Biochemist: The target is H/ACA ribonucleoprotein complex subunit 2.

Target sequence: MTKVKKEKGIKEEAGATETGGTETGVTEKSYQELIANINPIANPLATKKLSKKLYKCVKKASKLKQIRRGVKEVQKFINKGETGIVVLAGDTLPIDVYCHLPVMCEDRSLPYAYIPSKVDLGSSAGSKRPTCVIMIKSHEDYKEAYDECFDEVSSLPKPL

Starting minibinder: GLEEAKNMLRELKEELEELKREPSARRAERLMRRYLRLKERVDELSREDPEGIKDFRREFRIFGRKMRYWIEEVLRRERNQ

Here is the predicted structure of the unmutated complex.
């Protein structure tokens, strides 16, 4: 005879280090589900906290038209020597479409990181379409947020 | 030197296509070992003539990312069955 005992627990919500609403935020449960589905070469992967910072920075930059969107445009501006933060979506397939971008970034010492969702990346830029890569440019209006993201992404462990 | 490394990469590219067609942990392990051996040669060549190997090294690194994706997918399939 087995007795199933349901225990009512008070679920302790792990708060983000930042207070505030759910702007471009990602809950812990949503993040864990997303990273389960990313491709295995999505390294370095931004943490939940860093992903939120990146999405906010993309949103601000997008409003000022300070982003490059899509593989062709990002590649073009990297080749021209532009600087910025390159944000890739780790659930984008086939990987052949963009797997060269990390090598290009590494050759130019550009900070880059993956976030878990092309849908979320697109949404942060105001698009209903999924977006596989965005390059964020620096701008005075969001310089503090940009510099923080730049430093954090630059500090991520590099893949081999 | 460089021509030998180019031949090794060509062989690895063929082996990757075989892995895609007939996935197995054995093929994945062999491909990884051969890749790592070539990486040692690329690192040596890069120290001797970094400018002369630059384009090949870029191609090699892009291949490495594609190879790693497929190896990880094969190993994932073996675990999940």
């Amino acid at each position: 005879m087995t007795k199933v005992k349901k225990e009512k627990g008070i679920k302790e919500e792990a708060g983000a280090t930042e207070t505030g609403g759910t702007e471009t935020g990602v809950t812990e449960k949503s993040y864990q589900e997303l990273i389960a589905n990313i491709n295995p070469i999505a390294n370095p992967l931004a943490t939940k906290k860093l992903s939120k910072k990146l999405y906010k920075c993309v949103k601000k930059a997008s409003k000022l038209k300070q982003i490059r969107r899509g593989v062709k445009e990002v590649q073009k501006f990297i080749n021209k020597g532009e600087t910025g933060i390159v944000v890739l979506a780790g659930d984008t397939l086939p990987i052949d479409v963009y797997c060269h971008l990390p090598v290009m970034c590494e050759d130019r010492s550009l900070p880059y990181a993956y976030i878990p969702s092309k849908v979320d990346l697109g949404s942060s830029a105001g698009s209903k379409r999924p977006t596989c890569v965005i390059m964020i440019k620096s701008h005075e209006d969001y310089k503090e947020a940009y510099d923080e993201c730049f430093d954090e992404v630059s500090s991520l462990p590099k893949p081999l | 030197g460089l021509e030998e490394a180019k031949n090794m990469l060509r062989e690895l590219k063929e082996e990757l296509e075989e892995l895609k067609r007939e996935p197995s942990a054995r093929r994945a392990e062999r491909l990884m070992r051969r890749y790592l051996r070539l990486k040692e040669r690329v690192d040596e060549l890069s120290r001797e003539d970094p400018e002369g190997i630059k384009d090949f090294r870029r191609e090699f690194r892009i291949f490495g990312r594609k190879m790693r994706y497929w190896i990880e997918e094969v190993l994932r399939r073996e675990r999940n069955q």

All structures here are computed, so every effect on binding is a prediction rather than a measurement.

What happens in the first round, with Arg61Tyr and Ile62Leu in the binder?

Structural biologist: Arg61 forms salt bridges with the target's Glu106 and Asp107 and rests on its Val103, while Ile62 touches its His100 and Val103. The swaps are predicted to weaken binding greatly. No reliable bound arrangement emerges, perhaps partly because tyrosine cannot pair with those negative charges.

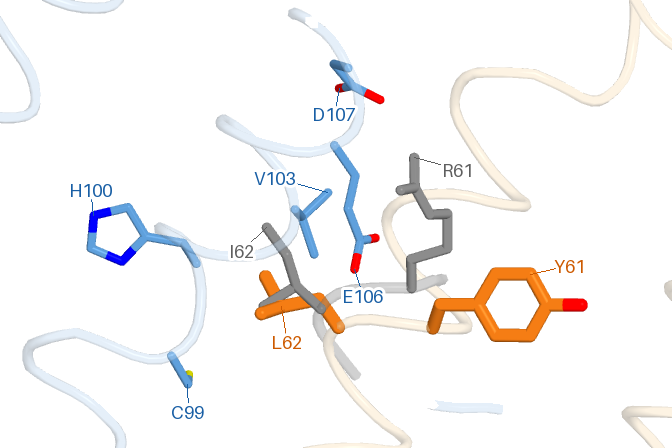
Arg61Tyr and Ile62Leu, with old side chains gray, new ones orange, and target residues including His100, Val103, Glu106 and Asp107 blue. These views use one predicted model apiece and draw its polar contacts as dashes; some don't hold up in repeat predictions, and the text doesn't count them.

Biochemist: What about Ile62Val with Arg65Leu?

Structural biologist: Ile62 lies against target His100 and Val103. Arg65 touches target Pro102 and hydrogen-bonds to its Tyr114 and the backbone of its Ile41 and Cys99. The pair brings a predicted gain and becomes the running best. Val62 keeps the same partners, Leu65 only grazes the target, and binder Lys66 gains a salt bridge to target Asp96. Arginine's hydrogen bonds may not repay the cost of shedding its water.

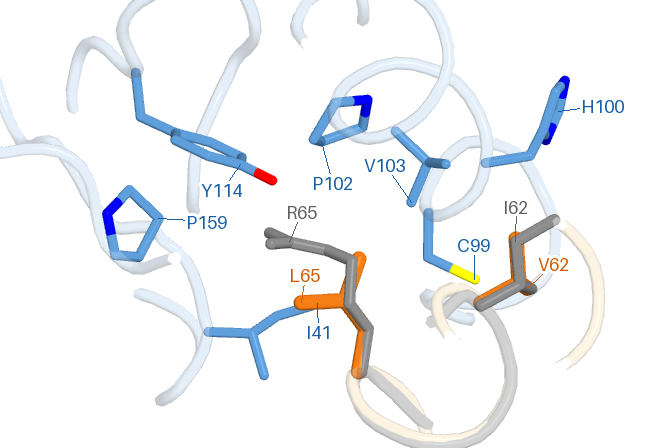
Ile62Val and Arg65Leu with target Ile41, Cys99, His100, Val103 and Tyr114.

Biochemist: From there, Ala25Leu and Leu65Arg?

Structural biologist: Ala25 has no stable target contact, and Leu65 only faint ones. The predicted effect is negative. Arg65 recovers its hydrogen bonds, but the Lys66 bridge to target Asp96 disappears. This hints that leucine suits position 65 better, though Ala25Leu could contribute.

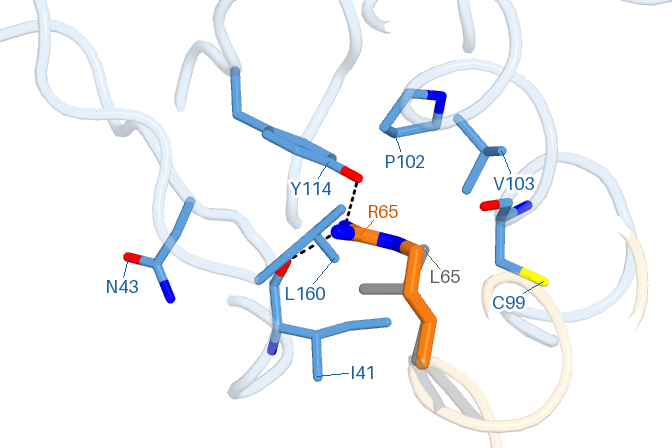
Leu65Arg with target Ile41, Cys99, Pro102 and Tyr114.

Biochemist: How do Arg61Asn and Glu72Val fare?

Structural biologist: Arg61 pairs with target Glu106 and Asp107, and Glu72 leans on target Pro40. This variant is predicted to bind more weakly. Asn61 touches target Val103 and Leu160, and Val72 still meets the proline. The salt bridges from binder positions 61 and 66 are gone, a plausible cause.

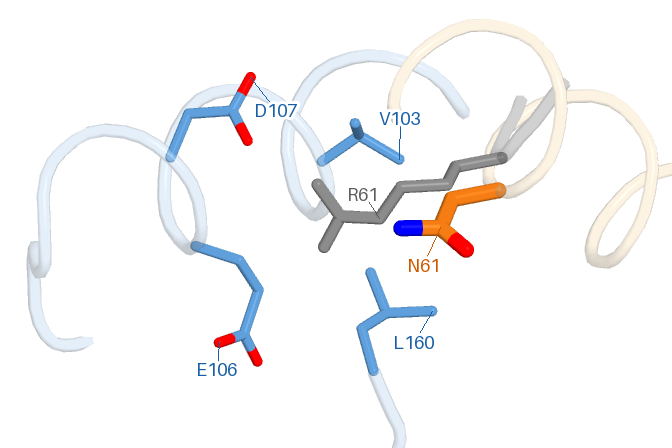
Arg61Asn with target Val103, Glu106, Asp107 and Leu160.

Biochemist: And Arg61Tyr with Lys66Met?

Structural biologist: Arg61 has its acidic partners, while Lys66 bridges to target Asp96 and touches target Cys99. There is a large predicted loss, and no dependable complex. Removing both positive charges probably leaves this acidic surface poorly matched.

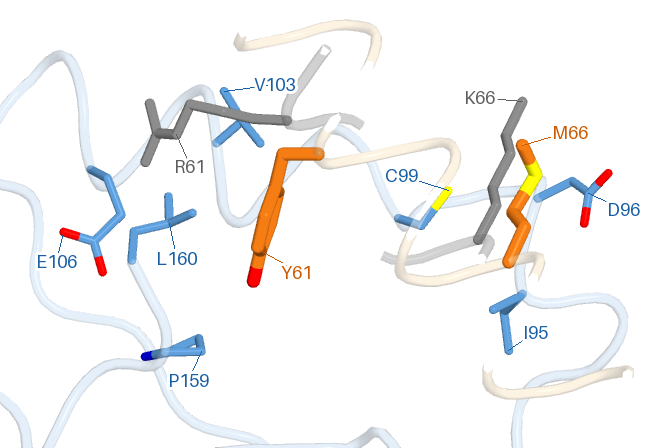
Arg61Tyr and Lys66Met with target Asp96, Cys99, Val103 and Glu106.

Biochemist: What do Arg68Pro and Arg76Lys do?

Structural biologist: Arg68 brushes target Ile41 and Leu160; Arg76 has no lasting contact. The predicted effect is strongly negative, and the binder's placement becomes uncertain. Proline lacks a backbone hydrogen-bond donor and may distort the binder's third helix, which carries the interface.

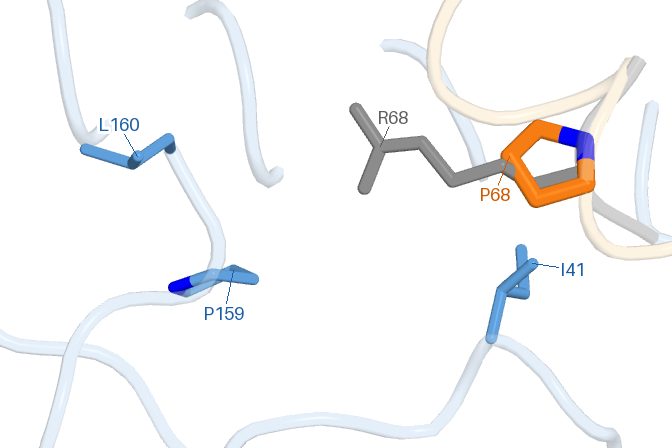
Arg68Pro, laid onto the earlier design's pose, with target Ile41, Pro159 and Leu160.

Biochemist: Next, Leu65Val and Tyr69Ala?

Structural biologist: Leu65 makes glancing contacts, whereas Tyr69 sits against target Pro40, Leu93 and Ile95. The pair is predicted to weaken binding sharply, with no trustworthy pose. Alanine probably cannot cover that hydrophobic patch, and valine is less favorable in helices than leucine.

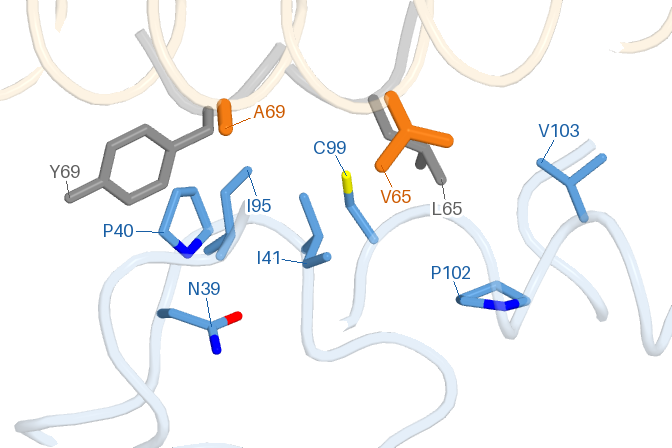
Leu65Val and Tyr69Ala with target Pro40, Ile41, Ile95 and Cys99.

Biochemist: How about Arg61Glu and Lys66Phe?

Structural biologist: The old residues pair with the target's Glu106, Asp107 and Asp96. The predicted loss is large, and the model settles on no clear complex. Glutamate may repel the acids, while phenylalanine cannot replace lysine's salt bridge.

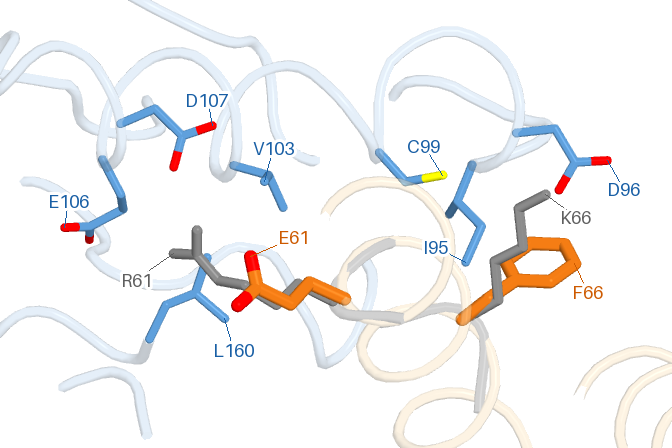
Arg61Glu and Lys66Phe with target Asp96, Glu106 and Asp107.

Biochemist: What comes of Arg57Val with Arg76Tyr?

Structural biologist: In the running best, Arg57 bridges to target Asp107, and Arg76 has no regular partner. The variant is predicted to bind far more weakly. Neither new residue holds a target contact, so the missing bridge is a likely contributor.

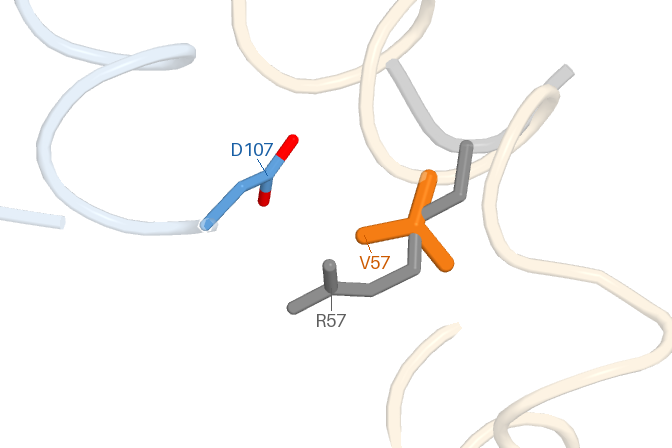
Arg57Val with target Asp107.

Biochemist: And Arg57Gln with Glu73Ala?

Structural biologist: Arg57 has that same bridge, and Glu73 skims target Pro40. The predicted effect is strongly negative, leaving no credible pose. Even a polar replacement may not make up for the charge at 57, though neither round isolates it.

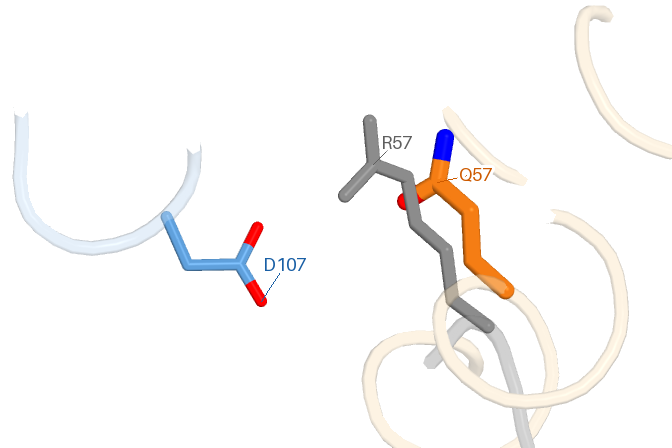
Arg57Gln with target Asp107.

Biochemist: What about Lys66Phe and Glu72Arg?

Structural biologist: Lys66 meets target Asp96 and Cys99, and Glu72 meets target Pro40. The swaps are predicted to weaken binding greatly. The new contacts cannot be read reliably, but losing lysine's charge is again a suspect, alongside the charge reversal at 72.

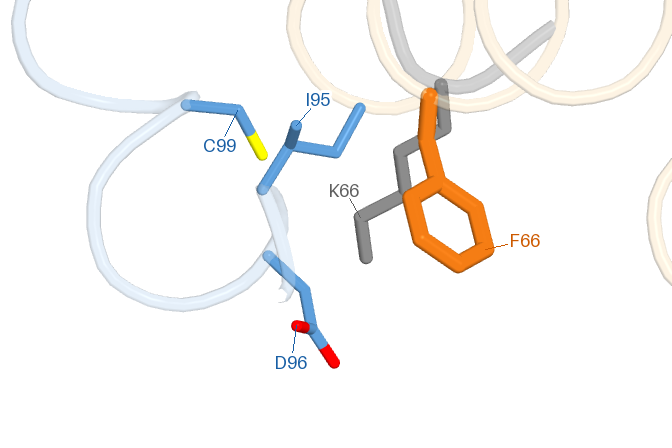
Lys66Phe with target Ile95, Asp96 and Cys99.

Biochemist: How do Arg68Leu and Glu73Asp turn out?

Structural biologist: Arg68 lightly touches target Ile41 and Leu160, as Glu73 does target Pro40. A large predicted loss follows. Neither replacement keeps a stable contact, and binder Arg61 loses its bridge to target Asp107. The effect may be indirect, perhaps involving aspartate's low preference for helices.

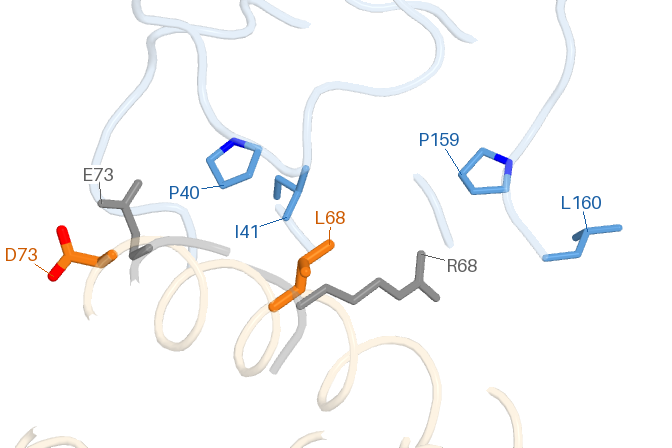
Arg68Leu and Glu73Asp with target Pro40, Ile41 and Leu160.

Biochemist: Then Lys66Ser with Glu72Tyr?

Structural biologist: Lys66 pairs with target Asp96, and Glu72 rests on target Pro40. This design is predicted to bind much more weakly and finds no convincing placement. Serine, short and neutral, probably cannot stand in for lysine, although Tyr72 may also matter.

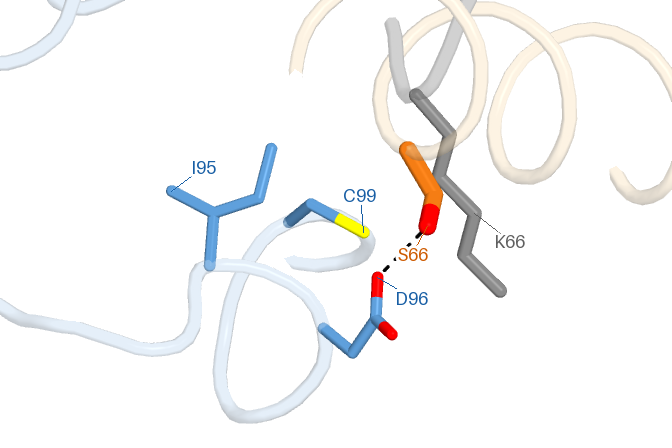
Lys66Ser with target Ile95, Asp96 and Cys99.

Biochemist: What happens with Val62Ile and Arg68Leu?

Structural biologist: Val62 contacts target His100 and Val103, while Arg68 grazes target Ile41 and Leu160. The predicted effect is negative. Ile62 keeps valine's partners and Leu68 makes only faint contact, but the bridges from Arg61 to target Asp107 and Lys66 to target Asp96 vanish. Either swap might shift how the helix sits.

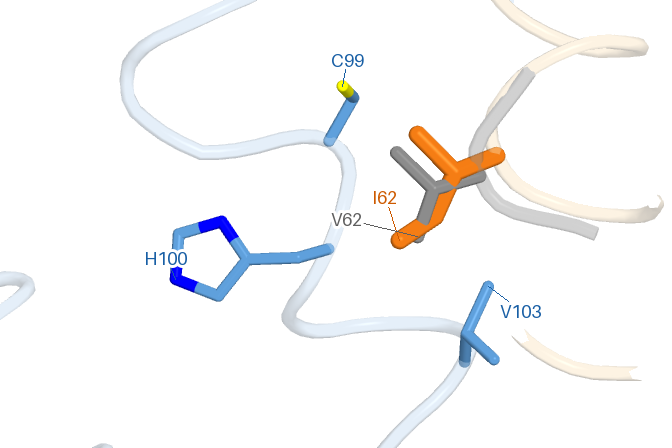
Val62Ile with target Cys99, His100 and Val103.

Biochemist: And Glu48Arg with Arg58Phe?

Structural biologist: Glu48 has no persistent contact; Arg58 touches target Val103 and bridges to target Asp107. The pair is predicted to strengthen binding, and both swaps join the running best. Phe58 lies against target Val103 and Met104, and Arg48 stays unengaged. Hydrophobic packing may outweigh losing both the old bridge and Arg61's bridge to target Glu106, though Arg48 could help indirectly.

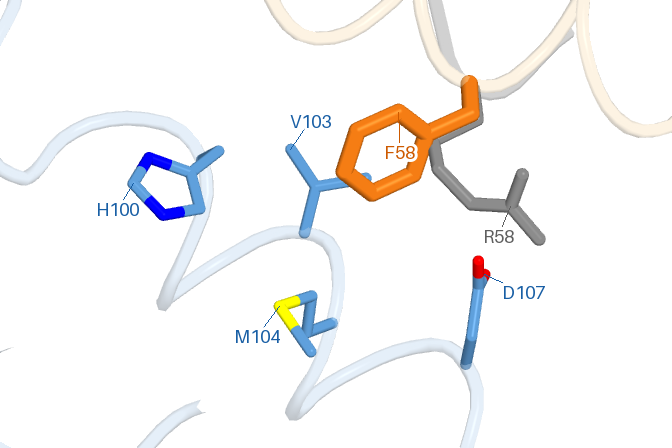
Arg58Phe with target His100, Val103, Met104 and Asp107.

Biochemist: On that design, Arg61Tyr and Leu65Trp?

Structural biologist: Arg61 now contacts target Val103 and Asp107, and Leu65 rests on target Leu160. Predicted binding is essentially unchanged, so neither swap is kept. Tyr61 touches target Val103 and Leu160, while Trp65 reaches target Ile41, Pro159 and Leu160. Added packing may offset the lost salt bridge.

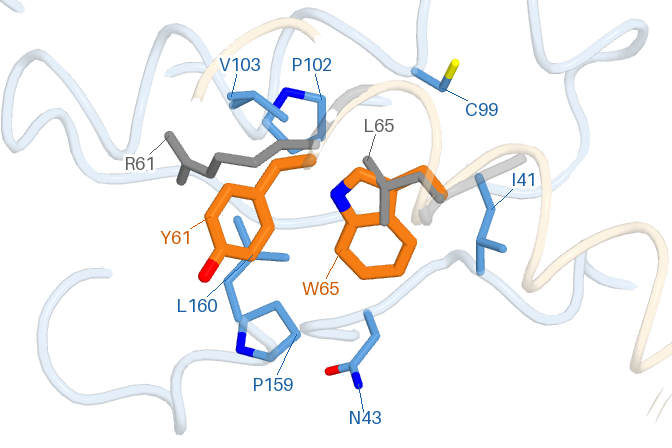
Arg61Tyr and Leu65Trp with target Ile41, Val103, Pro159 and Leu160.

Biochemist: What about Leu45Met with Leu65Trp?

Structural biologist: Leu45 has no steady partner on the target, and Leu65 touches its Leu160. This variant is predicted to bind more tightly and becomes the running best. Trp65 nestles against target Ile41 and Pro159, and Arg61 regains its bridge to target Glu106. The broad ring probably suits that nonpolar patch. Met45 makes no stable contact, but an indirect contribution remains possible.

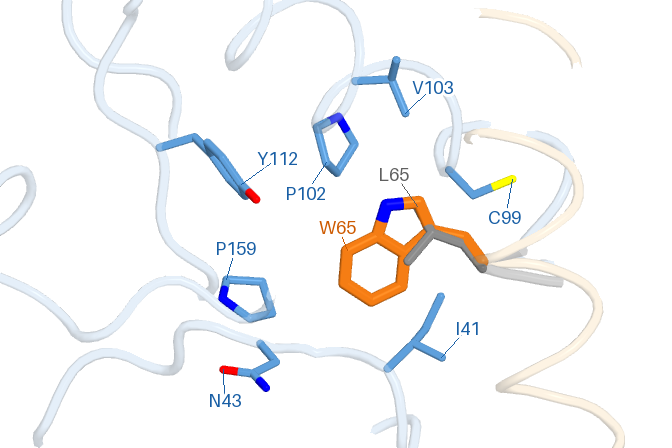
Leu65Trp with target Ile41, Pro102 and Pro159.

Biochemist: How do Arg61Phe and Arg68Glu fare?

Structural biologist: Arg61 engages target Val103, Glu106 and Asp107, and Arg68 brushes target Ile41 and Leu160. The predicted loss is large, with no well-defined complex. Removing positive charges while adding a negative one likely works against the acidic site.

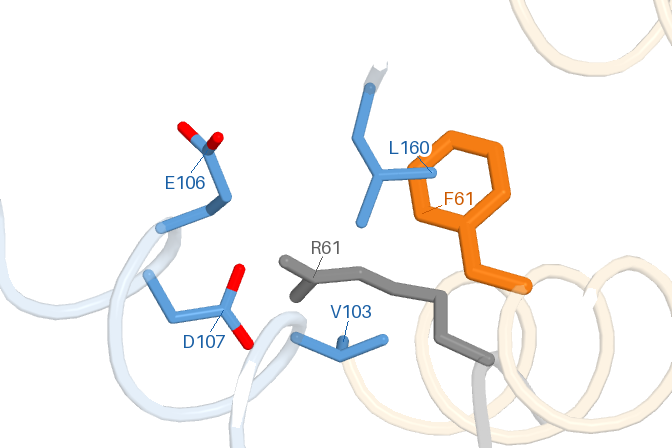
Arg61Phe with target Val103, Glu106, Asp107 and Leu160.

Biochemist: Which design comes out best overall?

Structural biologist: The one carrying Leu45Met, Glu48Arg, Arg58Phe, Ile62Val and Arg65Trp relative to the start. It is predicted to bind far more tightly than the starting design, with a confidently modelled interface.

Its sequence: GLEEAKNMLRELKEELEELKREPSARRAERLMRRYLRLKERVDEMSRRDPEGIKDFRFEFRVFGWKMRYWIEEVLRRERNQ

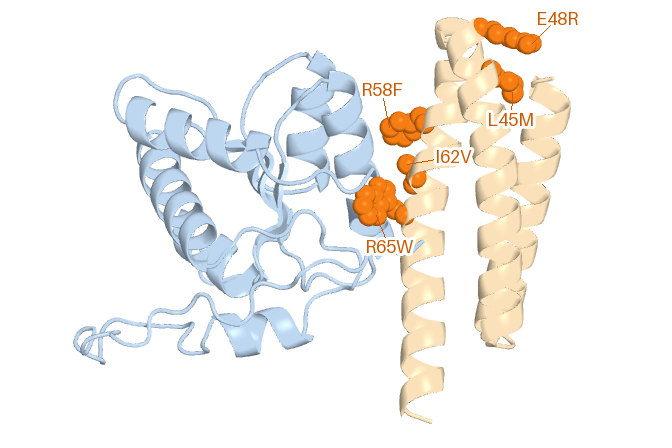
The whole final complex, with the target pale blue, the binder pale orange and side chains that differ from the start as orange spheres.

Biochemist: So what does this target want from a binder?

Structural biologist: The predictions favor a helix combining hydrophobic packing with positive charges, although paired swaps leave individual credit uncertain. Aromatic side chains suit binder position 58, against target His100, Val103 and Met104; position 65, against target Ile41 and Pro159; and position 69, against target Pro40, Leu93 and Ile95. A compact Val62 fits beside target His100 and Val103, and Glu72 rests on target Pro40.

They also favor keeping Arg61 for target Glu106 and Asp107, Lys66 for target Asp96, and probably the arginines at 57 and 68. They argue against stripping those charges without compensating packing, placing acids at 61 or 68, shrinking Tyr69, or putting proline in the contact helix.